The target was 8-amino-7-oxononanoate synthase from Staphylococcus aureus.

Target sequence: MYFIKRNIEKLINADDRRTKLNSLSKYFNQKLKALNVNYNSSNSPIKFIEFDDIEAAENIHQTLLKHHVFTSYLRYPTVTKPMLRISLSYFHTEQDIDRLFEILHQED

Starting nanobody, numbered sequentially along its chain: QVQLQESGGGLVQAGGSLRLSCAASGITISKHFVAWYRQTPGKQRERIAIIDIFGVTNYVDSVKGRFTISRDDAKNTMYLQMNSLIPEDTAVYYCNLNRIVGFRTEHFWGRGTQVTVSS

Co-folded model of the target and the binder:
């Protein structure tokens, strides 16, 4: 029974990681929806955020790097407006997403 | 009704020091990117120091080690301590708050304060 049990545990662990990633991606989309911004409704873990200001996008990118939220910064000529690409991982938490949105959207 | 009020500018001898202050009302500075800019006549306004929303600071090379940006969250005020001043630091200094709402940016500016460094 070792072989069957071991293979089932591998499948459960892989499924748990996919389930967590999908949940995090849904949580991210919920945060986008709460900001009333247009967003792709797909549950992709790859998120693109377009900005209207190069300086703001650079400040946010540098802040995210310093707080270990890995992003790619896209700009001309790859894209026509400055853009951040954020890749969610199963190691991330809802708290990581909350911290990201504190940087991306500021309220008083 | 966001307002930024600068103070502390003036005339100073080379090698001297000044401390600029920027008091904010209608907005909480600790929740936003706050910065100091400066401008000489005929040139673009230059950001020289910035604090991010987590309190991490960055400086342009020309002021590193001489200028220190800080904030007092209880007073809702930010500061620029300027040491070892040189005539090239002569400029109008502006405080700035950058608010990001729905991935759009808003800049709020003070009126500016003149700093003049005599040789």

Every verdict on binding came from a computed assessment of a modelled structure, and nothing was measured.

Round 1 tried Thr28Arg, and predicted binding was essentially unchanged. In the binder's CDR1, the backbone of Thr28 had hydrogen-bonded to target Asp108, whereas arginine found no lasting partner despite its complementary charge. The starting design remained the reference, the design on which edits were made and against which they were judged.

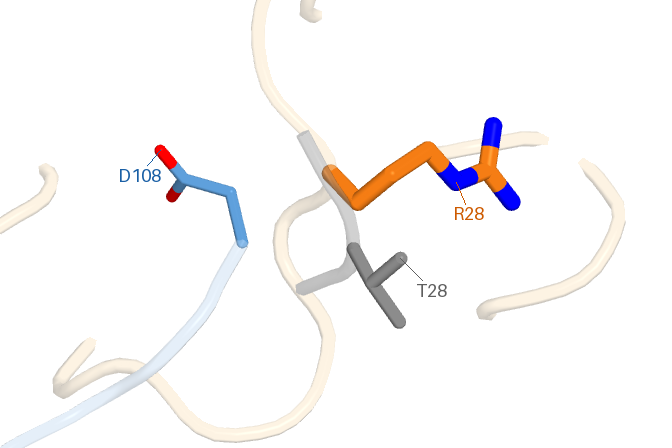
Thr28Arg beside target Asp108, with the old side chain gray, the new one orange and the target blue. Dashes in these pictures mark polar contacts in a single prediction; the text counts only contacts that most of the models share.

In round 2, Phe33Leu reduced predicted binding and was dropped. The CDR1 phenylalanine had rested against target Asn59, Ile60 and Gln106. The variant could not be placed reliably, so a need for the broad ring was only an inference.

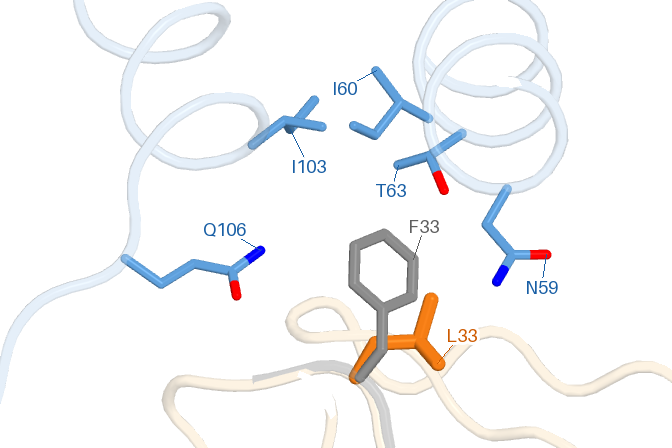
Phe33Leu overlaid on the reference pose, near target Asn59, Ile60 and Gln106.

His32Asn, in round 3, gave a poorer predicted binder. Binder His32 had hydrogen-bonded to target Gln106 and Asp108. The shorter asparagine may not have reached both, but the modelled complex was too uncertain to tell.

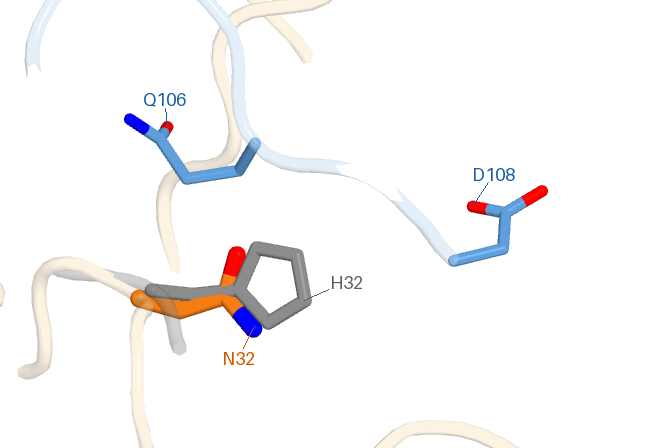
His32Asn with target Gln106 and Asp108.

Round 4 introduced Thr105Tyr, leaving predicted binding about the same. This CDR3 position gave up hydrogen bonds to target Asp52 and Asp53 for one to target Asn59, apparently an even trade. Threonine stayed.

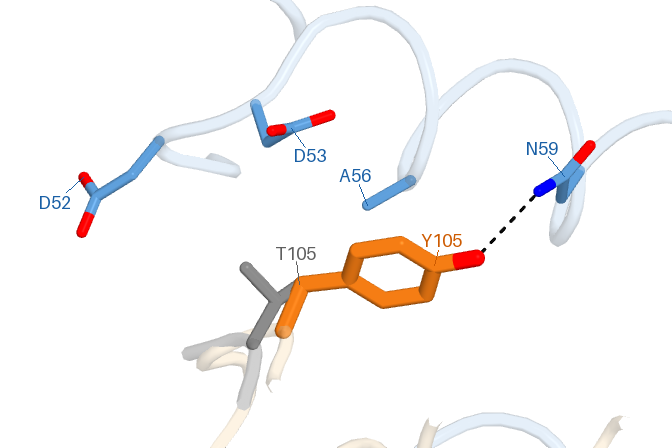
Thr105Tyr among target Asp52, Asp53, Ala56 and Asn59.

Ile53Asn made little difference to predicted binding in round 5 and was not kept. The CDR2 isoleucine had touched target Glu102, Ile103 and Gln106, while asparagine hydrogen-bonded to the Glu102 backbone. A hydrophobic side chain seemed optional here.

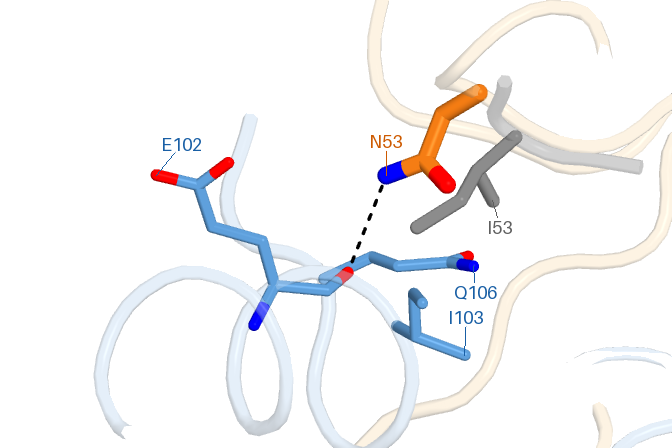
Ile53Asn facing target Glu102, Ile103 and Gln106.

Round 6 combined His32Asn + Phe54Ser + Thr105Asn, and predicted binding was reduced. No dependable binding mode emerged. His32Asn had already been harmful alone, so the effects of removing the binder's Phe54 ring from target Thr63, His67, Arg99 and Ile103, or of replacing binder Thr105, remained unknown.

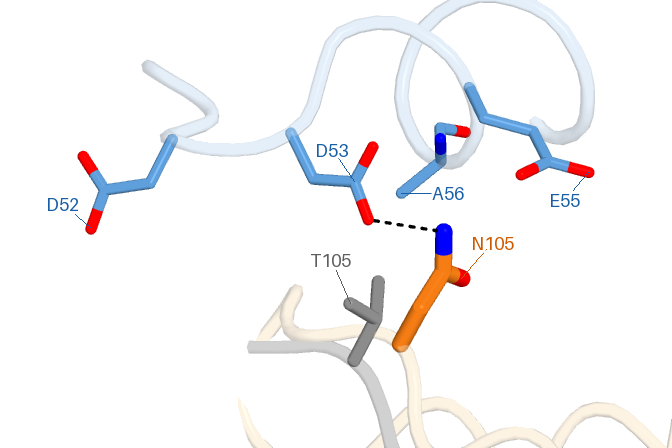
Thr105Asn near target Asp52, Asp53, Glu55 and Ala56.

With Phe103Ile in round 7, predicted binding held steady. The CDR3 ring had covered a hydrophobic patch of target Leu32, Leu35, Val37, Ile49, Phe51 and Leu104. Isoleucine lay against only Val37 and Phe51, but new backbone hydrogen bonds from the loop to target Leu104 may have compensated. The reference stood.

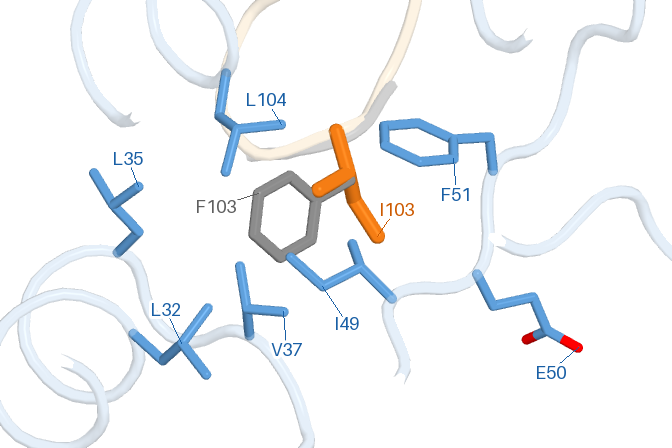
Phe103Ile at the target patch around Val37, Phe51 and Leu104.

Thr28Asn + Phe33Leu + Phe54Gln made a poorer predicted binder in round 8. The variant lacked two aromatic rings that had met the target, and its placement was unreliable. Phe33Leu, unfavorable alone, could have been enough to explain the decline.

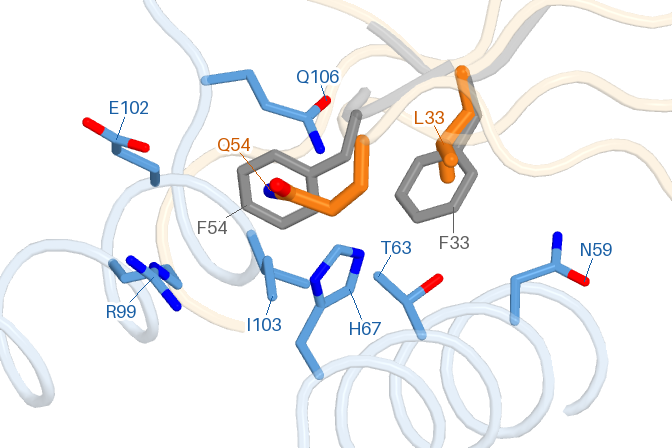
Phe54Gln and Phe33Leu overlaid on the reference pose, near target Asn59, Thr63, His67 and Ile103.

Round 9 tested Phe33Tyr, and predicted binding improved. The ring still lay against target Asn59 and Gln106, and the residue now hydrogen-bonded to target Thr63 and the Asn59 backbone. Tyrosine probably suited this partly polar helix face by adding a hydroxyl while preserving a flat packing surface. This variant became the reference.

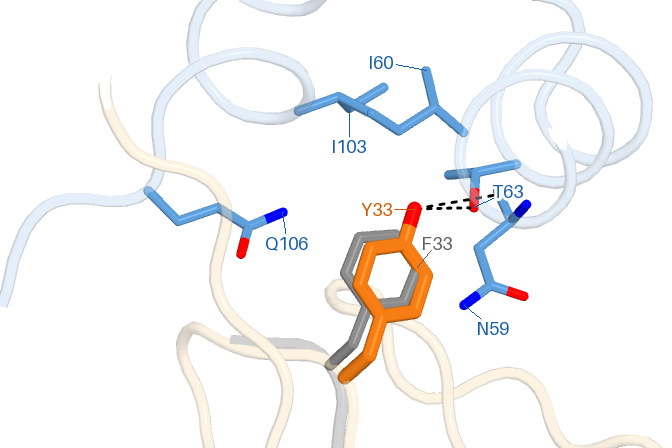
Phe33Tyr with target Asn59, Ile60, Thr63 and Gln106.

In round 10, Phe54Tyr sharply reduced predicted binding and was discarded. The CDR2 phenylalanine had sat against target Thr63, His67 and Ile103. With no trustworthy model of the variant complex, contacts could not explain the loss.

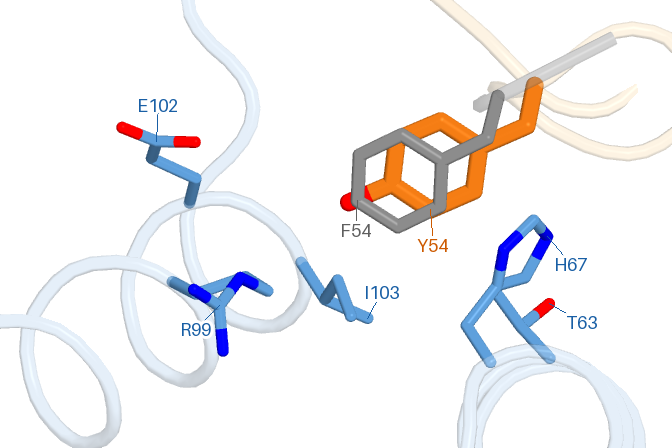
Phe54Tyr beside target Thr63, His67 and Ile103.

Round 11 brought Ile53Met + Gly102Asn + Phe103Leu, a better predicted binder. Binder Met53 touched target Gln106 in place of Ile103. Binder Asn102 kept the backbone hydrogen bond to target His105 and added one through its side chain, which glycine could not offer. Binder Leu103 nestled among target Leu35, Val37, Ile49, Phe51 and Leu104, and elsewhere binder Asn98 gained a hydrogen bond to target Glu55. No single edit could be credited, and all three entered the reference.

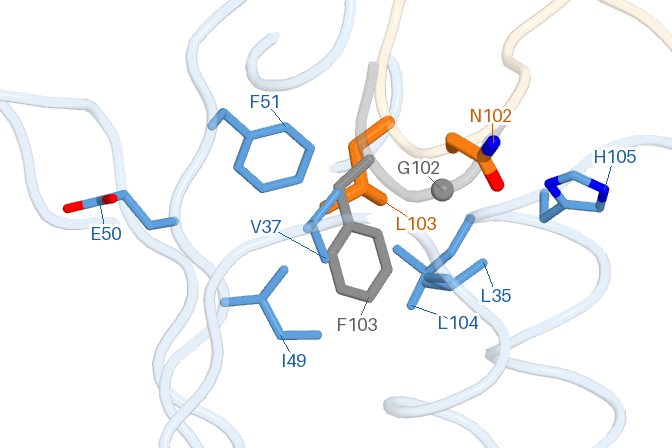
Phe103Leu and Gly102Asn near target Val37, Phe51, Leu104 and His105.

Asn58Ala left predicted binding roughly unchanged in round 12 and was not adopted. The asparagine had only grazed target Lys66, so alanine's lack of a stable contact presumably cost little.

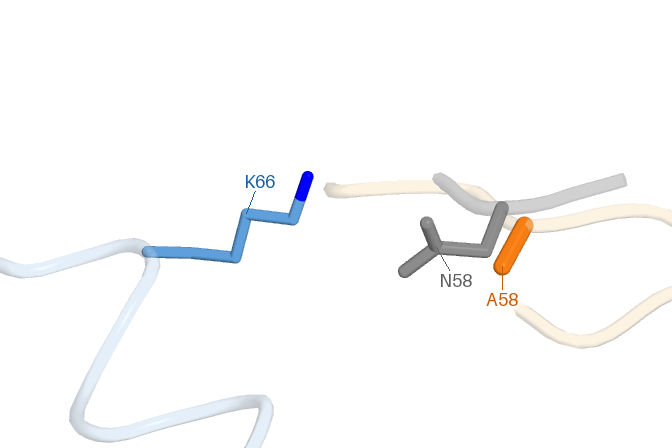
Asn58Ala beside target Lys66.

Round 13 joined Gly26Thr + Tyr33His + Leu103Val, and the result was a much poorer predicted binder. Binder Thr26 made no persistent contact, and His33 bonded to target Asn59 but no longer engaged Thr63. Binder Val103 stayed on the hydrophobic patch, losing target Leu35 and Ile49 while gaining Ile60. Either shortened side chain might have contributed, but the edits were not separated.

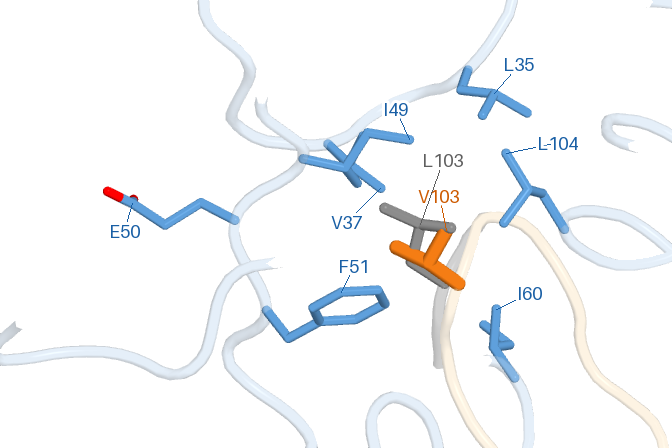
Leu103Val among target Leu35, Val37, Ile49, Phe51, Ile60 and Leu104.

After Phe54Leu in round 14, predicted binding was about level. Leucine retained target His67 but let go of Thr63 and Ile103, suggesting that the full ring was dispensable in this design. The reference kept phenylalanine.

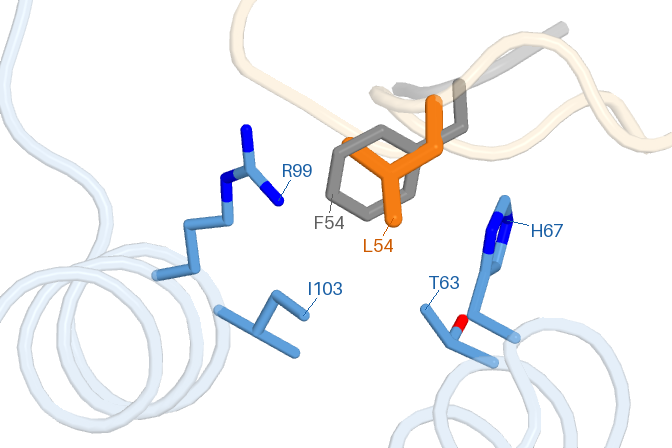
Phe54Leu facing target Thr63, His67 and Ile103.

Arg104Asn improved predicted binding in round 15 and was carried forward. Both residues merely brushed target Asp52, Asp53 and Ala56, so direct contacts did not explain the gain. Nearby, binder Ile100 gained contact with target Leu104, and binder Leu103 formed a backbone hydrogen bond to that same residue. CDR3 may have settled more favorably, although some other contacts were lost.

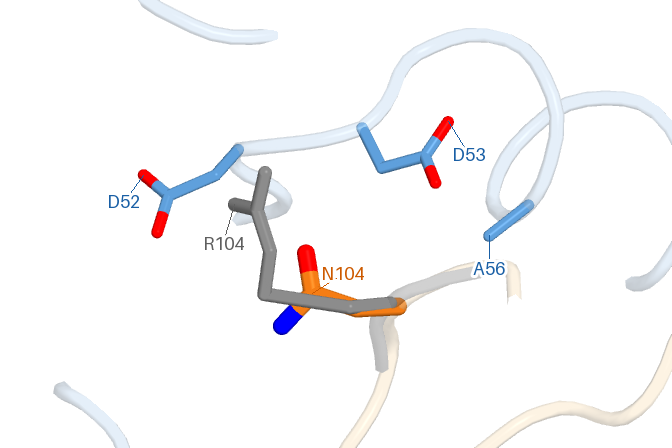
Arg104Asn near target Asp52, Asp53 and Ala56.

Round 16 repeated Phe54Tyr on the new reference, and predicted binding was effectively unchanged. Tyrosine met target Thr63, His67 and Ile103 just as phenylalanine had, adding no hydrogen bond, and was not retained. The contrast with round 10 suggested dependence on the surrounding sequence, or uncertainty in the predictions.

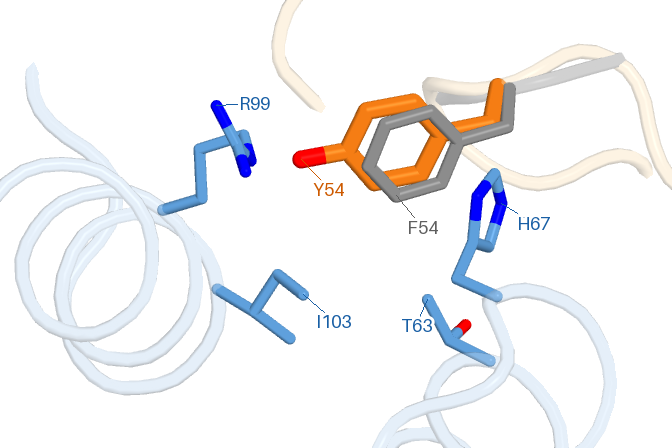
Phe54Tyr with target Thr63, His67, Arg99 and Ile103.

In round 17, Asp52Thr greatly reduced predicted binding. Binder Asp52 had hydrogen-bonded to target Thr63, which the threonine scarcely reached, and binder His32 also lost its bond to target Gln106. The carboxylate was probably better placed to accept a bond from the target hydroxyl, and aspartate stayed.

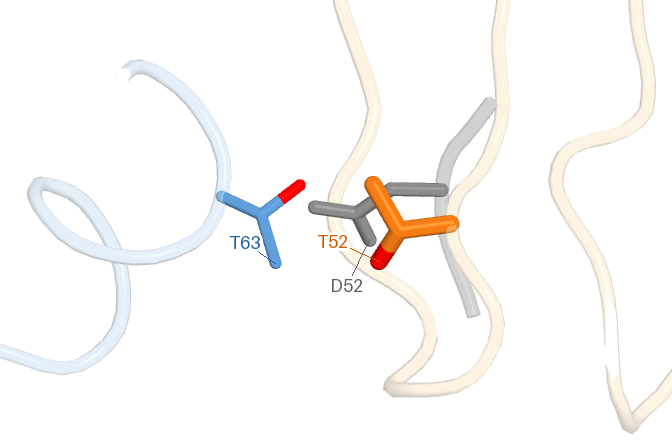
Asp52Thr opposite target Thr63.

Phe54Ile + Ile100Leu + Asn102Ser, in round 18, produced a far poorer predicted binder and was set aside. Binder Ile54 reached only target His67, while binder Leu100 preserved the backbone bonds to target Gln106. Binder Ser102 exchanged the side-chain bond to target His105 for one to the Leu35 backbone, and the backbone link between binder Leu103 and target Leu104 disappeared. A shifted CDR3 was a plausible cause, but no edit could be singled out.

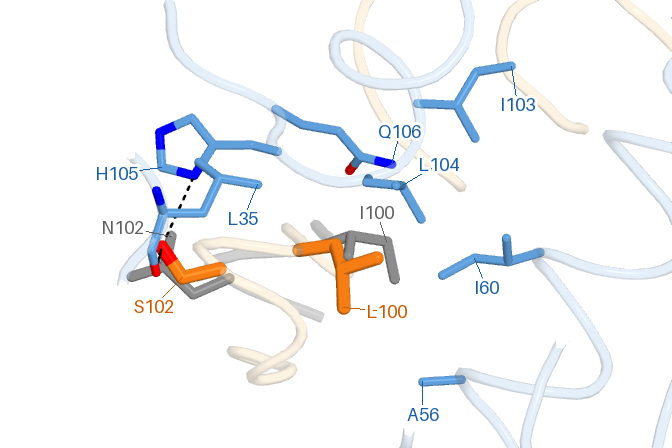
Ile100Leu and Asn102Ser near target Leu35, Leu104, His105 and Gln106.

Round 19 tried Tyr33Met, and predicted binding was strongly reduced. Methionine still touched target Asn59 but made neither of tyrosine's hydrogen bonds. The bonds from binder Arg47 to target Asn59 and from binder Asp52 to target Thr63 also vanished, suggesting that tyrosine had supported a wider polar network.

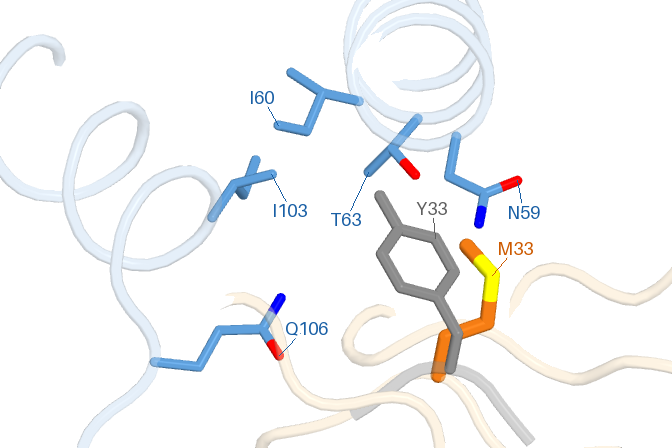
Tyr33Met beside target Asn59, Ile60 and Thr63.

The best design was the reference from round 15, carrying Phe33Tyr + Ile53Met + Gly102Asn + Phe103Leu + Arg104Asn. It was a far better predicted binder than the start, with an interface modelled at moderate confidence.

Final sequence: QVQLQESGGGLVQAGGSLRLSCAASGITISKHYVAWYRQTPGKQRERIAIIDMFGVTNYVDSVKGRFTISRDDAKNTMYLQMNSLIPEDTAVYYCNLNRIVNLNTEHFWGRGTQVTVSS

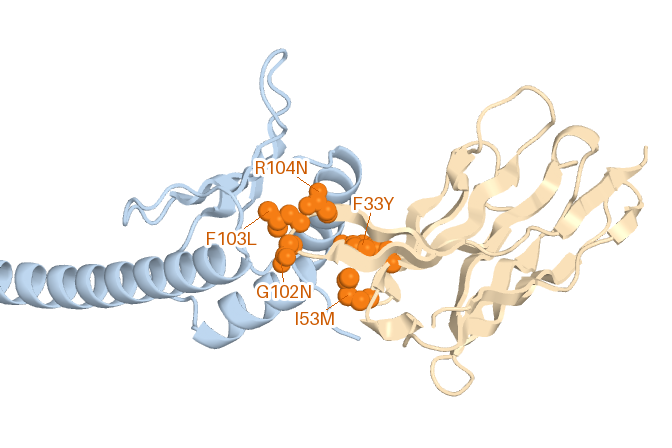
The whole final complex, with the target pale blue, the binder pale orange and the side chains that differ from the start as orange spheres.

Overall, the predictions favored a binder that met the target helix at Asn59 and Thr63 with well-placed hydrogen-bonding groups: tyrosine at binder position 33 and aspartate at 52. They also favored histidine at 32, facing target Gln106 and Asp108. In CDR3, the preferred design paired its backbone with target Leu104 to Gln106 and set a hydrophobic residue, binder Leu103, into the patch around target Val37 and Phe51. Asparagine was preferred to arginine at binder position 104, whereas Met53, Asn102 and Leu103 were supported only as a group.

Binder positions 28, 53, 58 and 105 tolerated the single edits tried, and position 54 accepted phenylalanine or leucine against target His67, with tyrosine unreliable. The predictions argued against removing the ring at binder position 33, putting asparagine at 32 or putting threonine at 52.